# Shaping a minibinder against a DUF6894 protein

The starting design is a 64-residue minibinder that lays a helix and a strand against a DUF6894 domain-containing protein from a Sphingomonadales bacterium.

Target sequence: MPVYHFHVVDEGTMSTPEVCEFANLSVARAEAVRLFGGLVRDRPNIRHDDELCVRVTDDCGLALFDLTLIVTEAPVLRAPIQPIA

Starting design: MKRIILPPDATKDEIADAIEEALKSDETAYEFIVLADPEYAGNGGYDRYLTIYVSINDYADKNN

Predicted starting complex, target first:
């Protein structure tokens, strides 16, 4: 079975890659999605400028795909928030 | 890019579930708009929204 390396970069810090065997790229992608969601759940908070990347390579280091999350602060273009609530 | 709006009381579990569900589709980029971060709303006098950009990039077939 093909071997995949899962690289996690969280706030610029790379963890030790996880090595897994999956039947094909579609299965590896499904696992990457599950890992990605778990990392979001485990964050203490979600703040602007947060960045998260899961990069999946083969056993030779060839990048196959990645998942990227970037959090920005959305501008508020409306008048004062609920002026009187 | 597909846009998904989440309510102000969305938990991290709900946000993560929405991201996982979205990534099962054929779209490659998503914008999740999460309303109001109370910690950053403070006494500033207006709402702030967090925008979460999620994308998948394929490298193996990009040169076709």

The binder's third strand and flanking loops pair, backbone to backbone, with target residues from Leu64 to Ala74. Its first helix rests on target Val33, Phe36, Val40 and Ile46, and forms salt bridges with target Arg41. All structures and outcomes here are computed predictions, not measurements, and real binding may differ.

Substitutions are always in the binder, as is any residue not identified as the target's.

## The first helix and the start of the paired strand

Trial 1, Ala16→Trp + Tyr49→His + Thr51→Tyr, is predicted to be harmless, scoring about level with the start. Trp16 reaches target Ile46, and Tyr51 lies against target Thr72 and Ala74, but position 49 stops packing on that alanine. Gains and losses may cancel, and the start remains the working design.

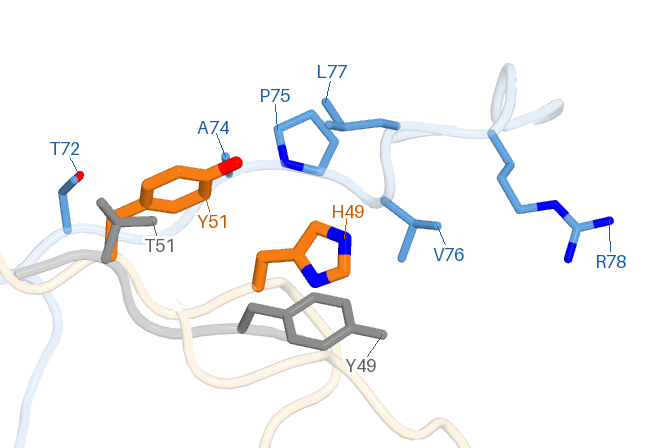
Tyr49→His + Thr51→Tyr near target Thr72 and Ala74, with old side chains gray, new ones orange and target residues blue. The close-ups each come from a single predicted structure, whose polar contacts are dashed; the discussion ignores those that don't recur across predictions.

In trial 2, Asp13→Tyr + Tyr49→Asp + Ala60→Val, the modelled interaction gets stronger. Asp49 forms a salt bridge with target Arg78, while Tyr13 and Val60 turn glancing contacts into packing on target Arg41 and Leu64, respectively. Either charge pairing or added nonpolar contact could be responsible. All three substitutions enter the working design.

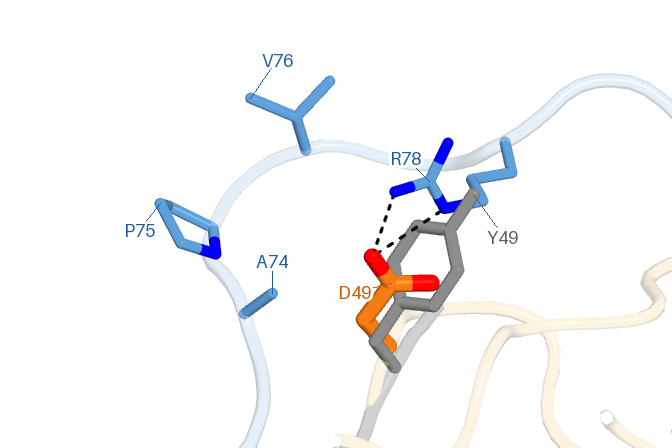
Tyr49→Asp beside target Ala74, Val76 and Arg78.

Trial 3, Ala16→Gln + Leu50→Glu + Asn64→Ser, scores far below the working design and is dropped. Gln16 adds hydrogen bonds to the target backbone, but Lys12 loses its own, and position 64 makes no lasting contact. Glu50 gives up leucine's packing on target Ile46 and Val71, a nonpolar patch that probably suits a carboxylate poorly.

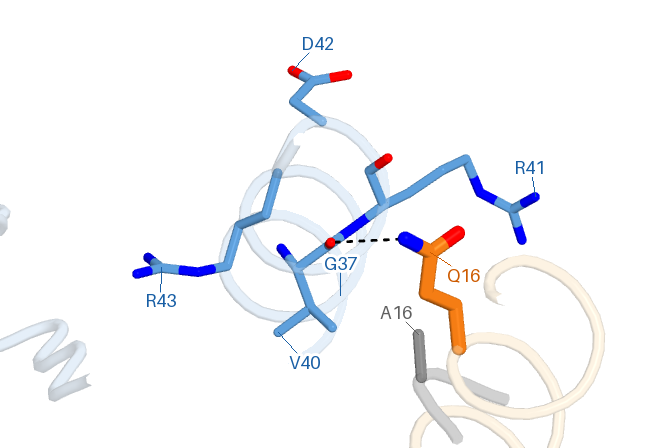
Ala16→Gln beside target Gly37, Val40 and Arg41.

Trial 4, Leu50→Glu + Val60→Met, is predicted to be harmful and is not kept. Glu50 again lets go of target Ile46 and Val71, and the flexible Met60 only brushes target Leu64, where valine sits snugly. Either loss of hydrophobic contact could matter.

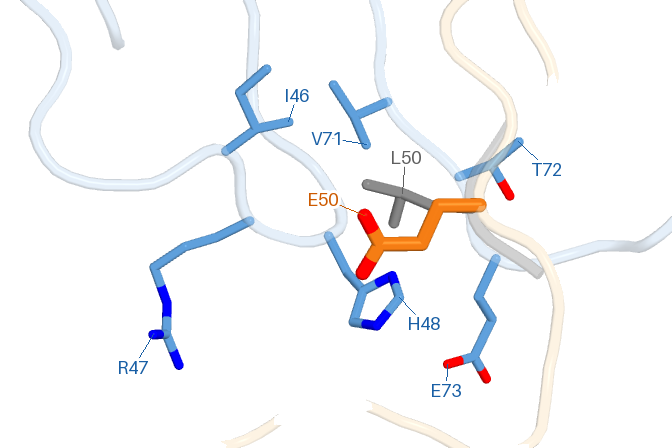
Leu50→Glu among target Ile46, His48 and Val71.

With Ala36→Pro + Leu50→Arg + Ile56→Leu in trial 5, the modelled interaction gets weaker. Arg50 trades leucine's packing for a hydrogen bond to the backbone of target Ile46, and Pro36 loses touch with target Arg78. Leu56 adds contact with target Phe65, apparently without compensating. The working design stands.

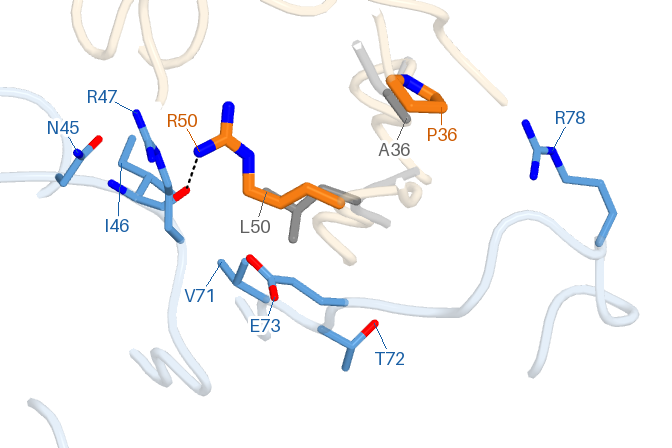
Leu50→Arg + Ala36→Pro with target Ile46, Val71 and Arg78.

Trial 6, Lys12→Leu + Ala16→Gly + Thr51→Ile, is predicted to be advantageous, and all three are carried forward. Leu12 gives up lysine's hydrogen bonds to the target backbone and nestles against target Arg43, Asn45 and Ile46. Gly16 makes little contact, but may leave room for Ile15, which now meets target Val40. Ile51, whose branched side chain suits a strand, keeps the backbone pairing and adds packing on target Thr72 and Ala74.

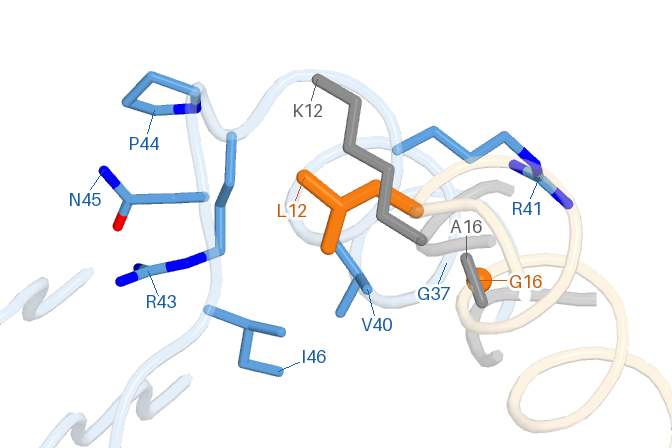
Lys12→Leu + Ala16→Gly facing target Val40, Arg43, Asn45 and Ile46.

## The helix face and the middle of the strand

Trial 7, Glu20→Tyr + Leu23→Val, is predicted to destabilize the complex and is set aside. Tyr20 still touches target Val33 and Arg34 but cannot replace the salt bridge to target Arg41. The shorter Val23 no longer reaches target Phe36. Charge, reach or both may count along this helix.

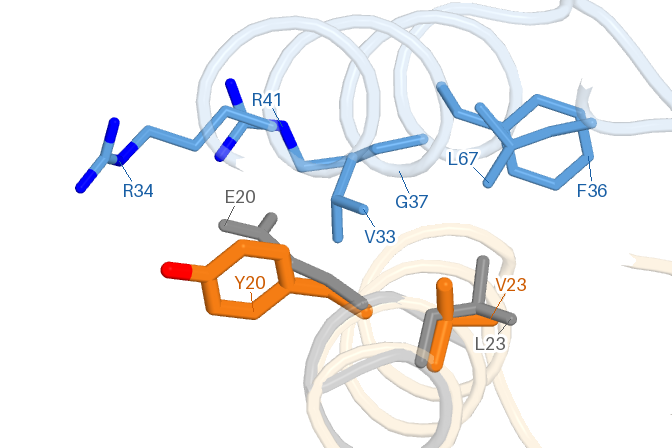
Glu20→Tyr + Leu23→Val against target Val33, Phe36 and Arg41.

Trial 8, Gly45→Pro + Ser55→Arg, scores above the working design and replaces it. The substituted residues' contacts do not explain why: Pro45 has no stable target partner, and Arg55 keeps the backbone bond to target Thr68 while losing serine's side-chain bond. Elsewhere, Asp47 gains a backbone hydrogen bond with target Arg78, perhaps because proline restricts the loop, and Asn57 gains packing on target Asp66.

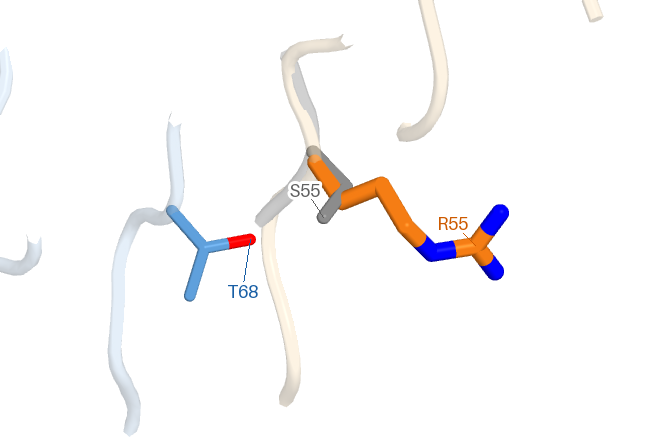
Ser55→Arg next to target Thr68.

## The strand ends and their flanking loops

In trial 9, Tyr13→Ser + Asp49→Tyr, the modelled interaction gets much weaker. Serine appears too small to cover target Arg41 as the ring does. Tyr49 rests on target Ala74 and Val76, but the neighboring contacts shift: Asp47 swaps its backbone bond to target Arg78 for a salt bridge, and Arg48 leaves target Leu77. Neither substitution is retained.

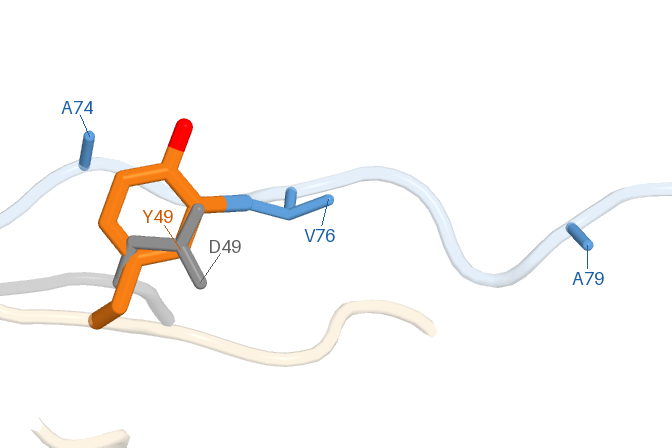
Asp49→Tyr near target Ala74, Val76 and Ala79.

Trial 10, Leu50→Tyr + Lys62→Trp, is predicted to be very damaging and is discarded. Trp62 replaces a positive charge near target Arg29 with packing on target Leu25, Ser26 and Arg29, which looks favorable. However, Tyr50 keeps target Val71 while losing target Ile46, and the loop loses contacts with target Leu77 and Arg78. Position 50 may need leucine's shape as well as its hydrophobicity.

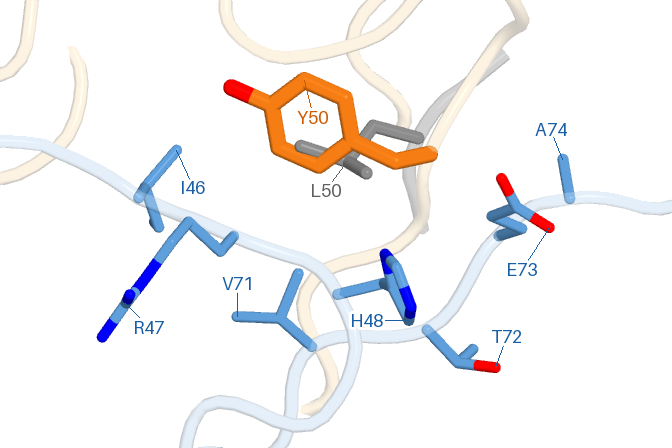
Leu50→Tyr among target Ile46, His48 and Val71.

Asp37→Pro + Arg48→Gly + Asn57→Arg, in trial 11, scores far below the working design, which stays in place. Gly48 forfeits the salt bridge to target Glu73 and the packing on target Leu77. Arg57 keeps only the backbone bond to target Asp66, losing asparagine's side-chain bond and packing, so opposite charges do not guarantee a salt bridge. Position 37 has no steady contact either way.

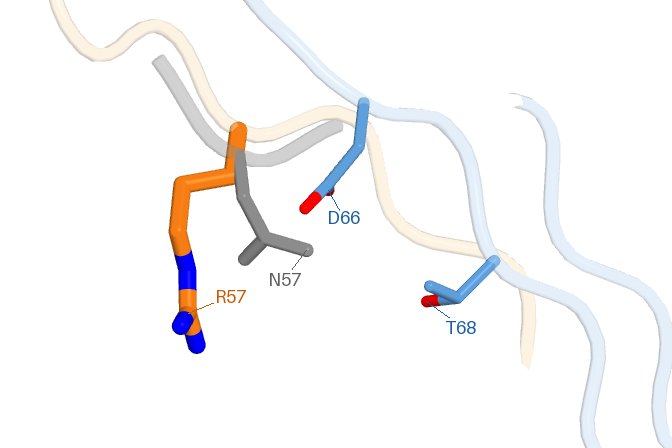
Asn57→Arg beside target Asp66 and Thr68.

Trial 12, Leu23→Asn + Asp58→Asn + Tyr59→Trp, is predicted to destabilize the complex severely and is rejected. The binder cannot be placed reliably, so its new contacts are unknown. The substitutions put at risk Leu23's packing on target Val33 and Phe36, Asp58's salt bridge to target Arg29, and Tyr59's hydrogen bond to target Asp66. None can be singled out.

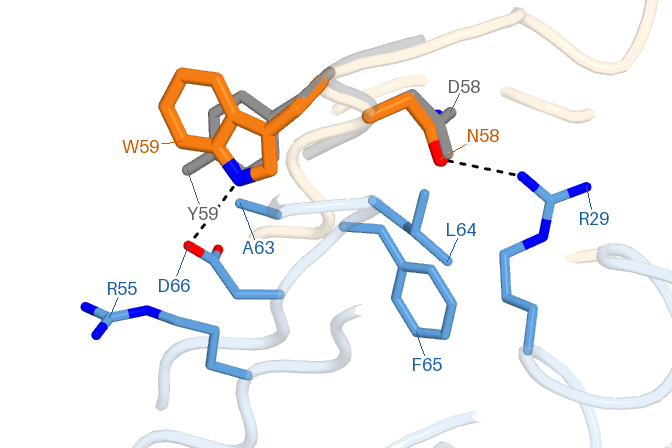
Tyr59→Trp + Asp58→Asn with target Arg29, Leu64, Phe65 and Asp66.

Trial 13, Asp49→Tyr + Asn57→Arg + Asp58→Asn, is predicted to be harmful and is not adopted. Backbone pairing survives at positions 49 and 57, but Arg57 lacks the side-chain bond to target Asp66, and neutral Asn58 loses the salt bridge to target Arg29. These polar side chains plausibly reinforce the strand pairing, although loop contacts with target Leu77 and Arg78 also go.

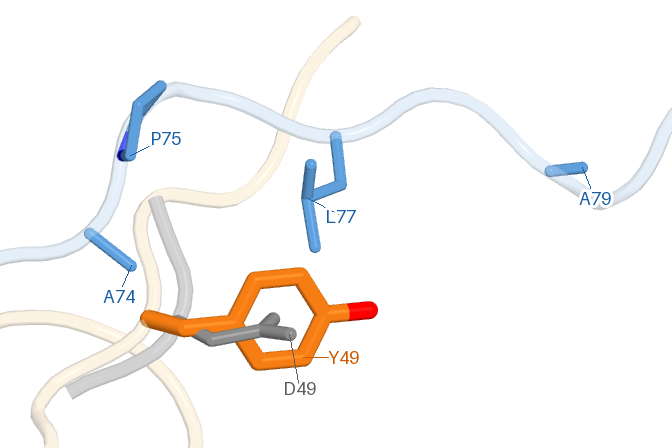
Asp49→Tyr near target Ala74, Pro75 and Leu77.

## The hydrophobic center and the charged rim

The modelled interaction gets weaker in trial 14, Asp17→Ala + Pro38→Asp + Ile52→Met. Met52 touches the same target residues as isoleucine (Ile46, Leu69 and Val71), and position 38 has little contact to lose. The clearest change is at target Arg41, which loses its salt bridges from both Asp17 and Glu20, a likely cost. The working design is unchanged.

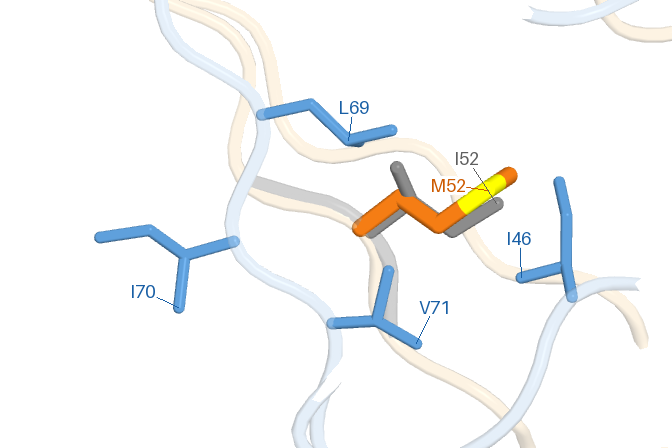
Ile52→Met against target Ile46, Leu69 and Val71.

Trial 15, Tyr13→Asp + Asp49→Tyr + Val60→Ala, scores far below the working design and is dropped. It reverses trial 2, removing the packing of Tyr13 on target Arg41 and of Val60 on target Leu64. Ala60 gains a backbone bond to that leucine and Tyr49 leans on target Ala74, but these seem poor compensation.

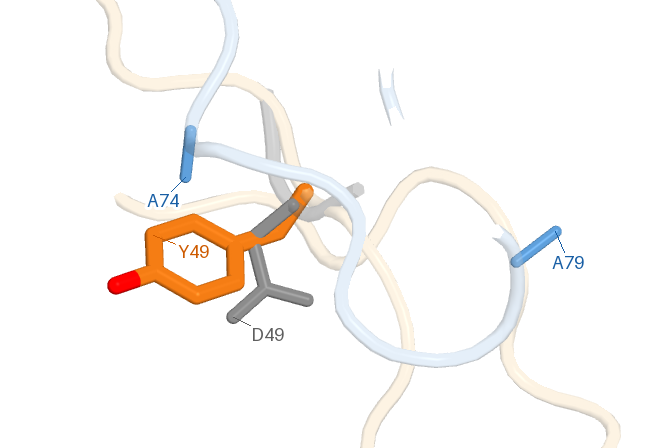
Asp49→Tyr with target Ala74 and Ala79.

Trial 16, Arg48→Lys + Asp49→Tyr + Asn57→Arg, is predicted to be damaging and is not kept. Lys48 preserves the salt bridge to target Glu73 but not the contact with target Leu77, suggesting that arginine offers more than charge. Tyr49 reaches target Val76, while Arg57 again loses the side-chain bond to target Asp66, so the cause remains open.

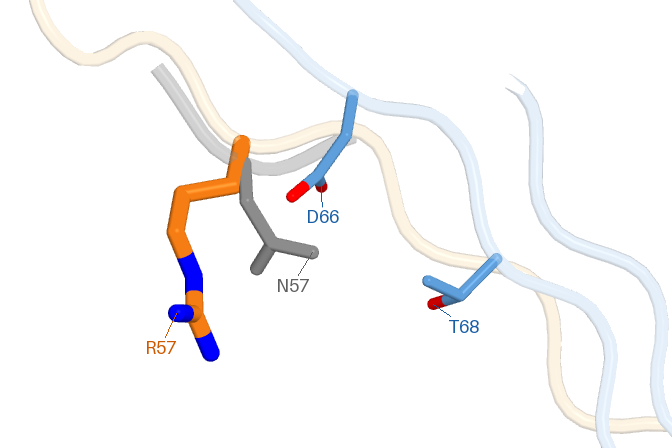
Asn57→Arg alongside target Asp66 and Thr68.

Trial 17, Tyr13→Glu + Pro38→Phe + Lys62→His, scores below the working design and is set aside. Phe38 gains contact with target Val76, and His62 removes a like-charge encounter with target Arg29. Yet Glu13 only grazes target Arg41 despite its opposite charge, and Arg48 loses its salt bridge to target Glu73. The losses may outweigh the gains.

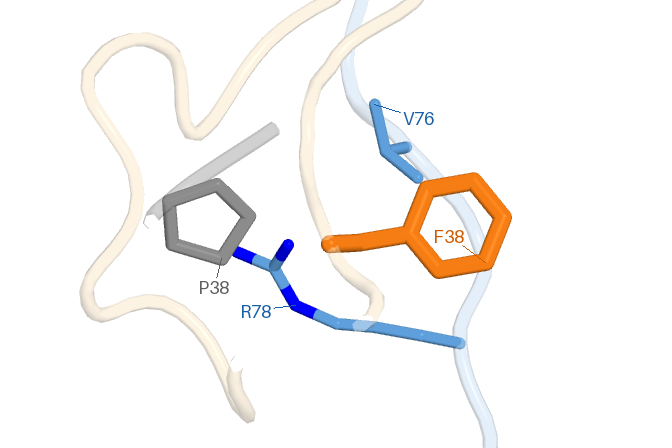
Pro38→Phe near target Val76 and Arg78, with the old binder overlaid on the new pose.

## What the target wants from a binder

The best design is the one from trial 8, which scores far above the start and has a confidently predicted interface. It carries Lys12→Leu + Asp13→Tyr + Ala16→Gly + Gly45→Pro + Tyr49→Asp + Thr51→Ile + Ser55→Arg + Ala60→Val.

Final design: MKRIILPPDATLYEIGDAIEEALKSDETAYEFIVLADPEYAGNGPYDRDLIIYVRINDYVDKNN

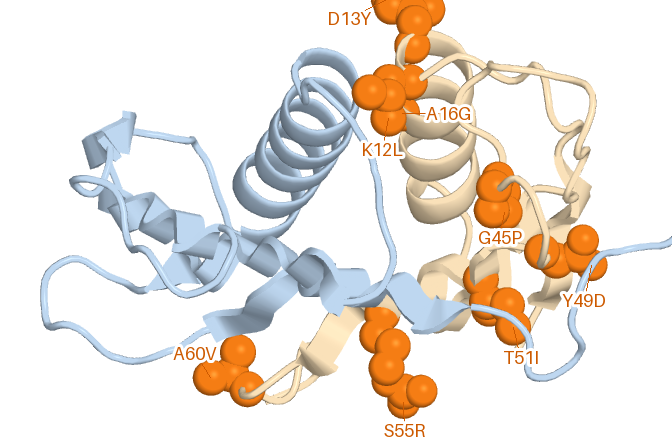
The final complex, with the target pale blue, the binder pale orange and side chains that differ from the start as orange spheres.

Because substitutions come in groups, preferences at single positions are inferences. The predictions favor a backbone-paired strand with aliphatic side chains: Leu50 and Ile52 on target Ile46 and Val71, Ile51 on target Ala74, and, just beyond the strand, Val60 on target Leu64. Polar partners secure its ends, with Arg48 meeting target Glu73, Asn57 and Tyr59 meeting target Asp66, and Asp58 meeting target Arg29.

On the helix, the predictions favor nonpolar residues at 12, 15, 19 and 23 to cover target Val33, Phe36, Val40 and Ile46. Around target Arg41, they favor an aromatic ring at 13 and acids at 17 and 20.

They disfavor designs with a charged or aromatic residue at 50, arginine at 57, a return to tyrosine at 49, serine or an acid at 13, or neutral replacements for the salt-bridging residues. In these models, extra contacts at the rim do not make up for losing established ones.